Scientist: The surface this nanobody covers is mostly a set of strands, with adjoining loop residues, on 2,4-dihydroxyhept-2-ene-1,7-dioic acid aldolase from Alphaproteobacteria.

The target sequence is MPASRAVVPTASASRYLQQLCKHWGHKFEVSFDPTAGKVALPSGPVELAASDTVLEVTCRIEGEGDLPRMQQVVADHLNRFAHREGELQFDWQPLA

The starting binder is QVQLQESGGGLVQAGGSLRLSCAASGSTDNIRAMGWYRQAPGKEREFVAGINSVGITFYADSVKGRFTISRDNAKNTVYLQMNSLKPEDTAVYYCAVTEDFILEDGLRNPSNMDYWGQGTQVTVSS

Backbone model:
């Protein structure tokens, strides 16, 4: 199953993680705390981990889906929260 | 499969220090969190300390300020520095990892961990 991960440098990782999880909690199954989050998107899970310096984002396709599209949806939503520091750069790396 | 090997246990007098090591080998790329757990005779295995994939640490209340968990990613090794040891810390200490998504509350529950080491005995004499 296709999967990818990006490690995004930011001092606001926990804030972005929680904002995303709260936003999508209205539409999808979500579990999260200040350091970790999981969102069950129709195409598969998105997992997030937050430290003081990075936001780690993992996208997995389960069943039907398009990994580049999933990556774009996740990145676009996270960038809605990043207006004060400029656009976040997602360097997606494939997972085995 | 992940293989875990603990070391560093032993006998120490109350107030003393020990440093435990846990080396992970095998298919380690998907480890989401690592932790230390302990089991005293006649008691259930309990959480001691944990560290997640981005380096955030968590501790049981009974060890906060005395124990420090750390990780060396280059060696796939986690450590537990145990200071100000008390007789109540006497137990077999186990290293464990999970490859599943986990929140802090889940890490505190040993039943959520996927792979376990063999354990190392820590005995604190009064």
């Amino acid at each position: 199953m296709p999967a990818s991960r990006a490690v995004v440098p930011t001092a606001s990782a926990s804030r972005y993680l929680q904002q995303l999880c709260k936003h999508w909690g209205h539409k999808f199954e979500v579990s999260f705390d200040p350091t970790a989050g999981k969102v069950a998107l129709p195409s598969g899970p998105v997992e997030l981990a937050a430290s003081d310096t990075v936001l780690e984002v993992t996208c997995r396709i389960e069943g039907e889906g398009d990994l580049p599209r999933m990556q774009q949806v996740v990145a676009d939503h996270l960038n809605r929260f990043a207006h004060r520091e400029g656009e976040l750069q997602f360097d997606w790396q494939p997972l085995a | 499969q992940v293989q875990l090997q603990e070391s560093g246990g032993g006998l120490v007098q109350a107030g003393g220090s020990l440093r435990l090591s846990c080396a992970a080998s095998g298919s380690t790329d998907n480890i989401r969190a690592m932790g230390w757990y302990r089991q005293a005779p006649g008691k259930e295995r309990e959480f001691v300390a944990g560290i997640n994939s981005v380096g955030i640490t968590f501790y049981a209340d009974s060890v906060k300020g005395r124990f420090t968990i750390s990780r060396d990613n280059a060696k796939n090794t986690v450590y537990l520095q145990m200071n100000s040891l008390k007789p109540e810390d006497t137990a077999v200490y186990y290293c464990a990892v999970t490859e599943d998504f986990i929140l802090e509350d889940g890490l505190r529950n040993p039943s959520n961990m996927d792979y376990w080491g063999q354990g190392t005995q820590v005995t604190v004499s009064s």

Numbering runs sequentially along each chain, without an antibody scheme. How do the two meet?

Colleague: Every structure and outcome here is a prediction, and none rests on a binding measurement. The binder's CDR3 lies over the target from S31 to K38, including the small residues A36 and G37. CDR2 reaches target T35, A49, S51 and E56, while R32 in CDR1 forms a salt bridge with target E47.

Scientist: Taking the best design so far as the parent, what does D100→R + E104→L + R108→Y do in CDR3?

Colleague: Binder E104 hydrogen-bonds through its backbone to target D33, whereas D100 and R108 have no lasting target contact. The design is a far poorer predicted binder. It has no reliable placement on the target, and the old contacts don't explain why, since leucine retains the backbone groups.

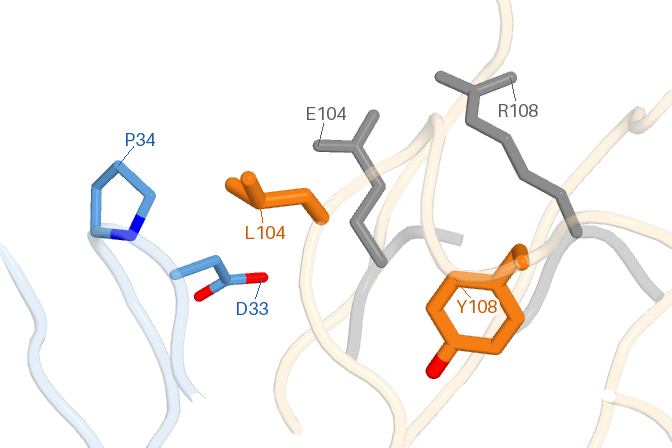
E104→L + R108→Y near target D33 and P34, with old side chains gray, new ones orange and target residues blue. The close-ups each come from a single predicted structure, whose polar contacts are dashed; some don't hold up in repeat predictions, and the text doesn't count them.

Scientist: What about N52→R + V54→Q in CDR2?

Colleague: Binder N52 only grazes target T35, and binder V54 rests against target A49, S51 and E56. The modelled interface improves, and this becomes the parent. R52 forms a salt bridge with target D33 and a hydrogen bond with T35. Q54 lies against target A49 and E56 and hydrogen-bonds to the latter, although binder S53 loses its own bond there. Offering donors to these acidic residues plausibly helps, but neither mutation can be credited alone.

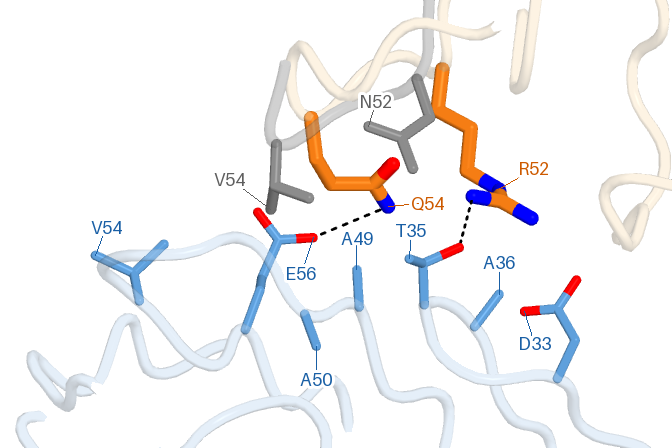
N52→R + V54→Q with target D33, T35, A49 and E56.

Scientist: On that parent, how does E104→L + D105→K fare?

Colleague: Binder E104 has its backbone bond to target D33, which also puts like charges close together. D105 makes no persistent contact. The pair is predicted to weaken binding greatly, and no dependable bound structure emerges. Removing the apparent repulsion is evidently not enough in this combination.

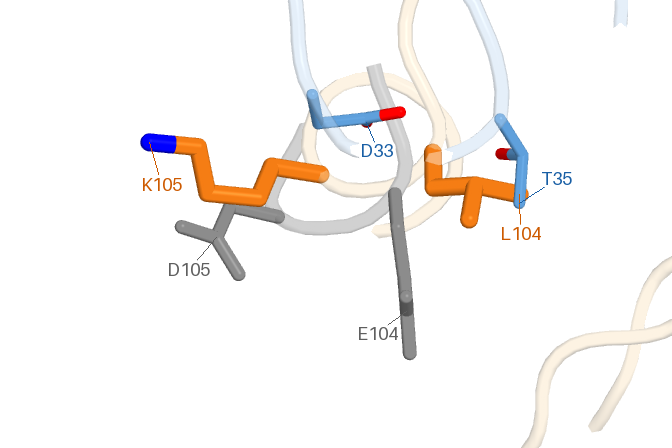
E104→L + D105→K beside target D33 and T35.

Scientist: And I56→V + F101→I + I102→F?

Colleague: Binder I56 leans on target T35, F101 covers target A36, G37 and K38, and I102 just brushes A36. The modelled interface deteriorates sharply, leaving the new contacts uncertain. A flat ring may suit the surface over alanine and glycine better than branched isoleucine does, though the other mutations could be responsible.

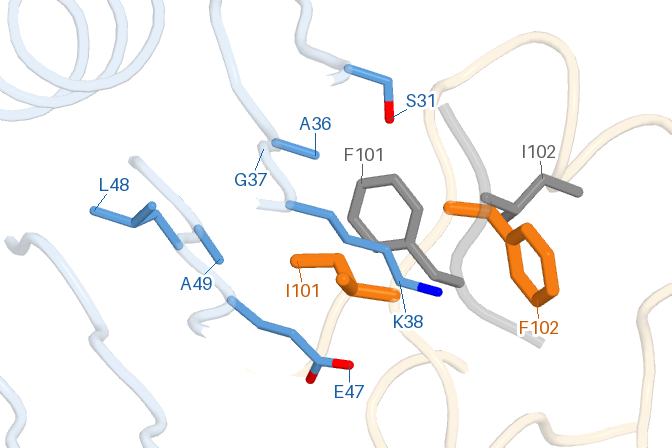
F101→I + I102→F with target A36, G37, K38 and E47.

Scientist: What happens with F58→L + F101→Y?

Colleague: Binder F58, in CDR2, scarcely reaches target T35, while F101 sits on the target's A36 to K38 stretch. This is predicted to impair binding severely, with no trustworthy placement. Tyrosine adds only a hydroxyl, which might lack room or a partner, but F58 could also matter as support for its loop.

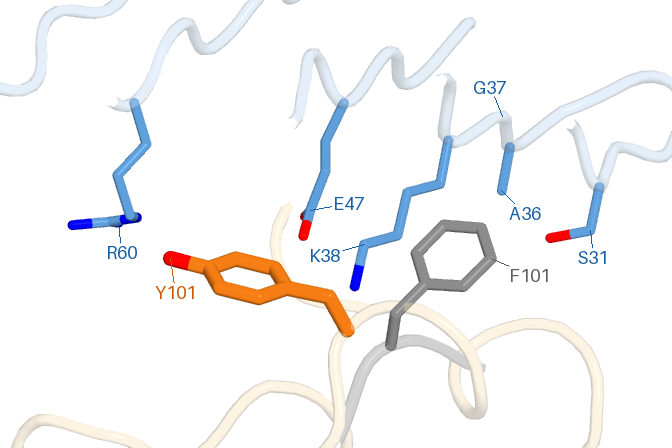
F101→Y laid onto the parent's pose, near target A36, G37, K38 and E47.

Scientist: How about F101→I + L103→W?

Colleague: Next to the patch under F101, binder L103 nestles against target S31, F32, D33 and A36. The result is a much poorer predicted binder whose contacts can't be assigned. Shrinking one side chain while enlarging the other may spoil the fit of CDR3 to the strands.

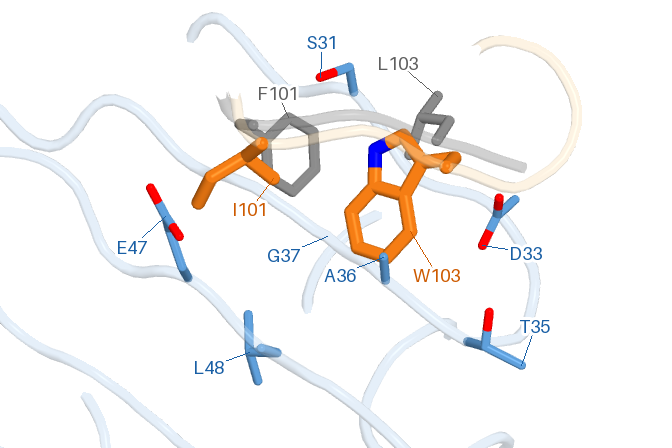
F101→I + L103→W on the parent's pose, with target S31, D33, A36 and G37.

Scientist: What comes of F101→W + E104→D?

Colleague: These replace the binder's ring over target G37 and the residue whose backbone bonds to target D33. Binding is predicted to weaken greatly, and no clear complex forms in the model. Both mutations preserve chemical class, so size and shape may matter beyond being aromatic or acidic.

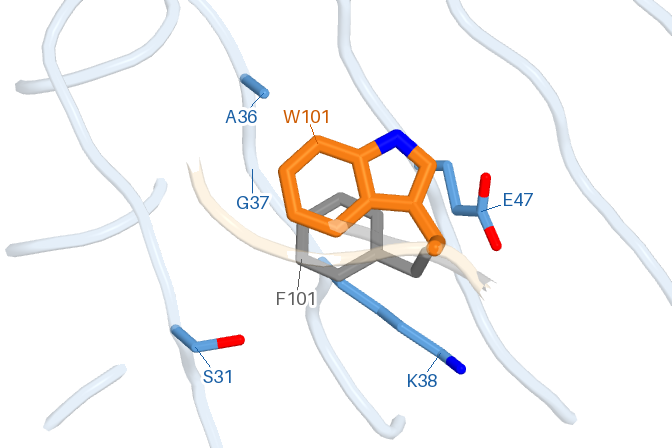
F101→W on the parent's pose, with target A36, G37 and K38.

Scientist: And R32→Y + Q54→H + F101→E?

Colleague: Binder R32 pairs with target E47, Q54 hydrogen-bonds to target E56, and F101 covers its strand patch. The modelled interface deteriorates greatly. The new arrangement is unresolved, but removing a positive partner for target E47 while introducing a carboxylate nearby is plausibly unfavorable.

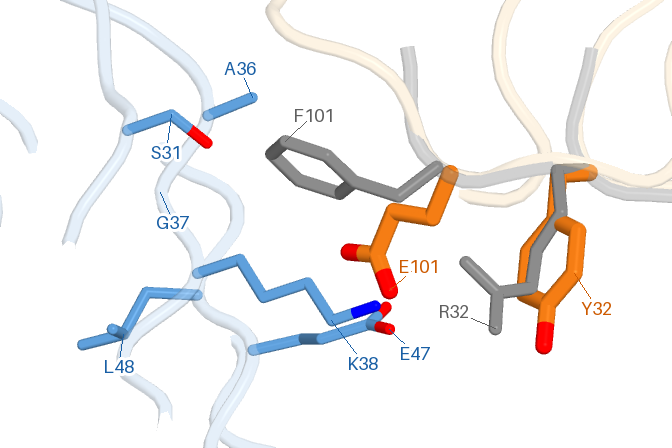
R32→Y + F101→E on the parent's pose, with target G37, K38 and E47.

Scientist: What does F101→N + N112→A do?

Colleague: Binder F101 lies across target A36, G37 and K38, whereas N112 in CDR3 has no regular partner on the target. This is a far poorer predicted binder, with no settled position. Suspicion falls on small, polar asparagine covering less surface than the ring, although N112 might help shape the loop.

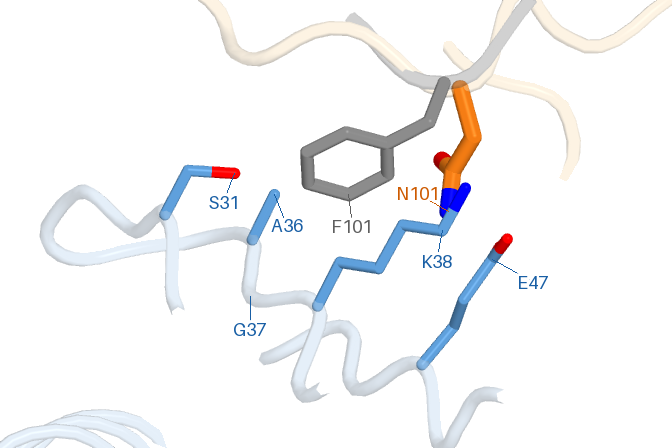
F101→N on the parent's pose, beside target A36, G37 and K38.

Scientist: How does I56→R + I102→L compare?

Colleague: Binder I56 contacts target T35, and I102 lightly touches target A36. Together the mutations are predicted to impair binding heavily. There is no reliable structure to inspect, and those modest contacts don't explain so large an effect.

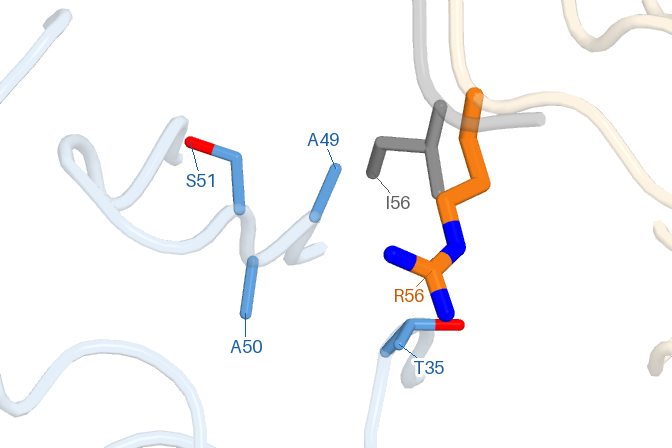
I56→R with target T35, A49, A50 and S51.

Scientist: What about R32→K + Q54→Y + F101→E?

Colleague: In the parent, R32 meets target E47, Q54 meets target A49 and E56, and F101 covers target A36 to K38. The modelled interface deteriorates severely and its geometry is uncertain. Lysine keeps the positive charge, but that doesn't suffice here. Glutamate in place of a packed ring is a plausible cause, because shielding a charge from water is costly.

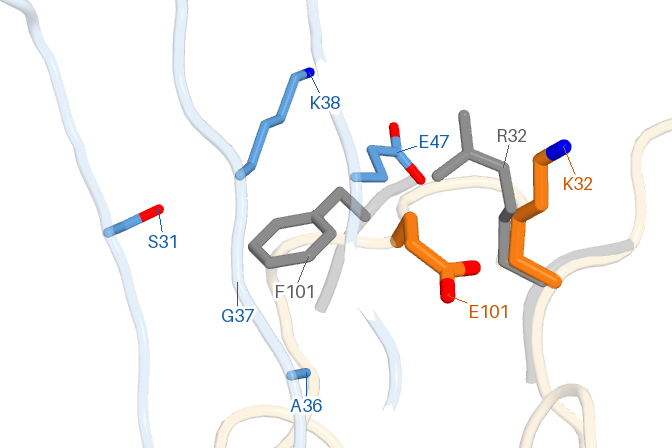
R32→K + F101→E on the parent's pose, near target G37, K38 and E47.

Scientist: And F101→Y + L103→D?

Colleague: Between them, binder F101 and L103 cover much of the target from S31 to K38. The pair is predicted to weaken binding sharply, without a credible bound arrangement. Aspartate would trade leucine's nonpolar surface for a negative charge near target D33, though its effect can't be separated from tyrosine's.

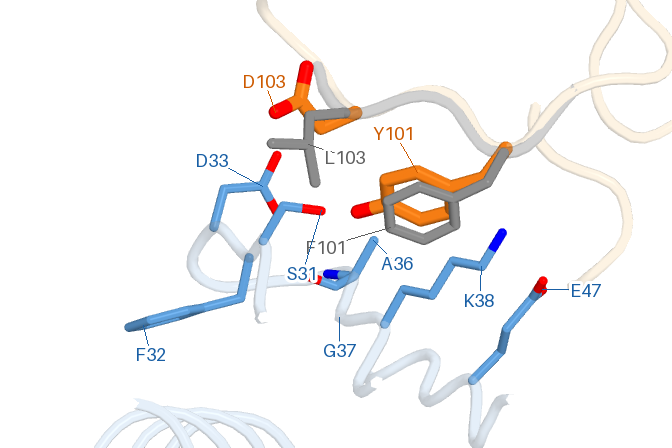
F101→Y + L103→D on the parent's pose, with target F32, D33, A36 and K38.

Scientist: What follows from R52→L + I56→S + L103→G?

Colleague: Binder R52 bonds to target D33 and T35, I56 rests on T35, and L103 lies against target S31 to D33 and A36. A much poorer predicted binder results, with no definite placement. Leucine can't supply arginine's polar bonds, and serine and glycine offer little packing, so this region probably loses several supports at once.

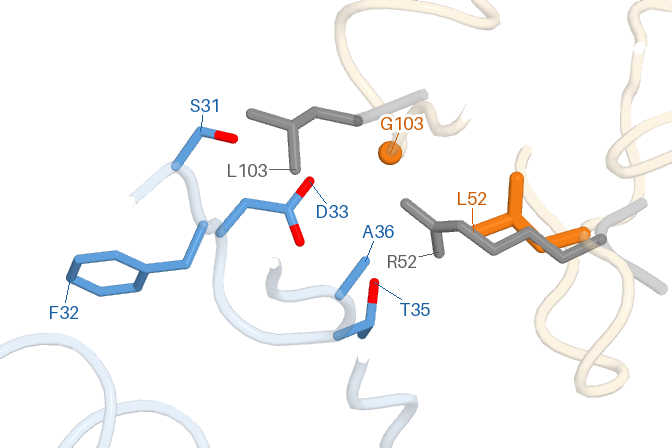
R52→L + L103→G on the parent's pose, with target F32, D33 and T35.

Scientist: How about R52→G + F101→M + L103→M?

Colleague: The old residues supply the salt bridge to target D33 and the CDR3 packing around target A36. This is predicted to impair binding greatly, and the new contacts are unknown. Flexible methionines may not reproduce the shapes they replace, and glycine removes the charged side chain entirely.

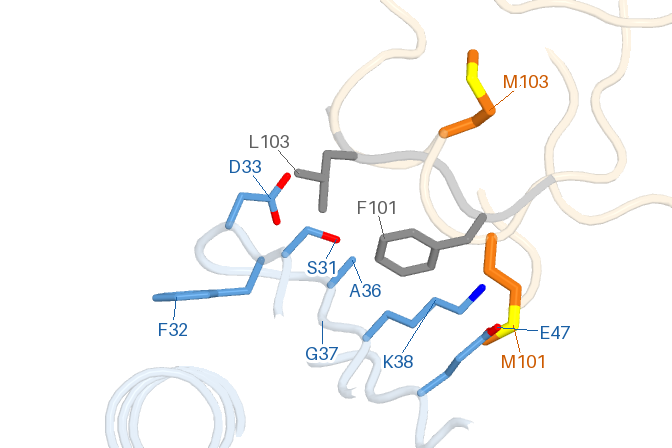
F101→M + L103→M on the parent's pose, with target F32, D33, A36 and G37.

Scientist: What happens with I56→Y + D100→R + E104→L?

Colleague: Binder I56 touches target T35, D100 has no lasting contact, and E104 bonds through its backbone to the like-charged target D33. This is a better predicted binder and becomes the parent. Y56 reaches both T35 and S51 of the target. L104 keeps the backbone bond without the repulsion, and R100 has no steady partner.

Elsewhere, binder S53 regains target E56, and Q54 shifts its hydrogen bond to the backbone of target A50. Binder L103 loses target S31 and A36, and R32 comes near the like-charged target R60. Broader packing and less repulsion at D33 may outweigh those costs. D100→R and E104→L also appear in the much poorer design containing R108→Y, so the accompanying residues seem to matter.

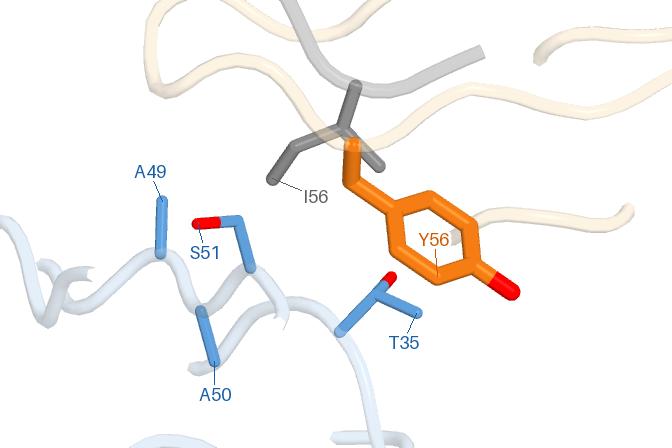
I56→Y with target T35, A49, A50 and S51.

Scientist: From there, what does S53→T + Q54→A do?

Colleague: Binder S53 hydrogen-bonds to target E56. Q54 lies against target A49, A50, S51, V54 and E56, and bonds to the A50 backbone. The pair is predicted to strengthen binding greatly and is carried forward. T53 keeps the bond to target E56, while A54 sits on target A49 and A50 and makes a backbone hydrogen bond to S51. Binder R52 gains packing against target T35 and A36, and binder D29 gains a backbone bond to target R5. Perhaps alanine lets CDR2 settle closer while threonine steadies it, but their contributions aren't separated.

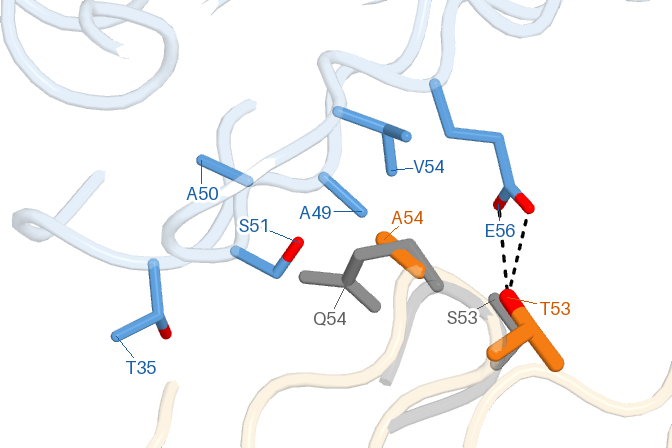
S53→T + Q54→A with target A49, A50, S51 and E56.

Scientist: And R52→K + F101→Y?

Colleague: Binder R52 now hydrogen-bonds to target T35 and rests against T35 and A36. F101 contacts target S31, A36, G37, K38 and E47. The modelled interface deteriorates greatly, with no dependable placement. Lysine lacks arginine's flat, hydrogen-bonding end, and tyrosine's hydroxyl may fit poorly. Either could account for the loss.

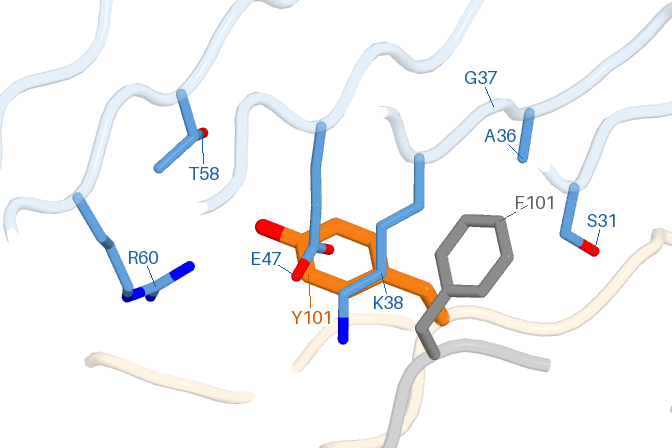
F101→Y on the parent's pose, with target G37, K38, E47 and R60.

Scientist: Which design comes out best overall?

Colleague: The one carrying N52→R + S53→T + V54→A + I56→Y + D100→R + E104→L. It is a far better predicted binder than the start, and its interface is modelled with confidence.

Its sequence is QVQLQESGGGLVQAGGSLRLSCAASGSTDNIRAMGWYRQAPGKEREFVAGIRTAGYTFYADSVKGRFTISRDNAKNTVYLQMNSLKPEDTAVYYCAVTERFILLDGLRNPSNMDYWGQGTQVTVSS

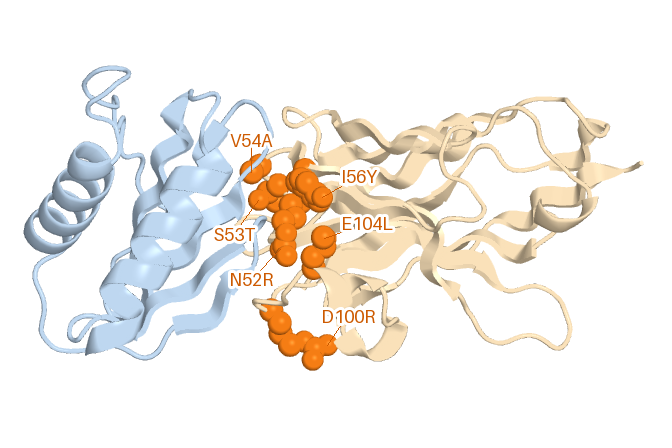
The whole final complex, with the target pale blue, the binder pale orange and side chains that differ from the start as orange spheres.

Scientist: So what does this target want from a binder?

Colleague: In CDR3, the predictions favor phenylalanine at 101 over target A36, G37 and K38, and leucine at 103 against target F32 and D33. Every design replacing either fares far worse, though always with other mutations present. Position 104 holds target D33 through its backbone, so it need not be acidic.

In CDR2, they favor arginine at 52 against target T35 and A36, a hydroxyl at 53 for target E56, a small residue at 54 against target A49 and A50, and tyrosine at 56 spanning target T35 and S51. In CDR1, R32 pairs with target E47, while D29 and N30 hydrogen-bond to target R5 and R60 respectively.

The predictions argue against acidic side chains at binder positions 101 and 103, against stripping away the packing around target T35, and against assuming that another aromatic residue can stand in for F101.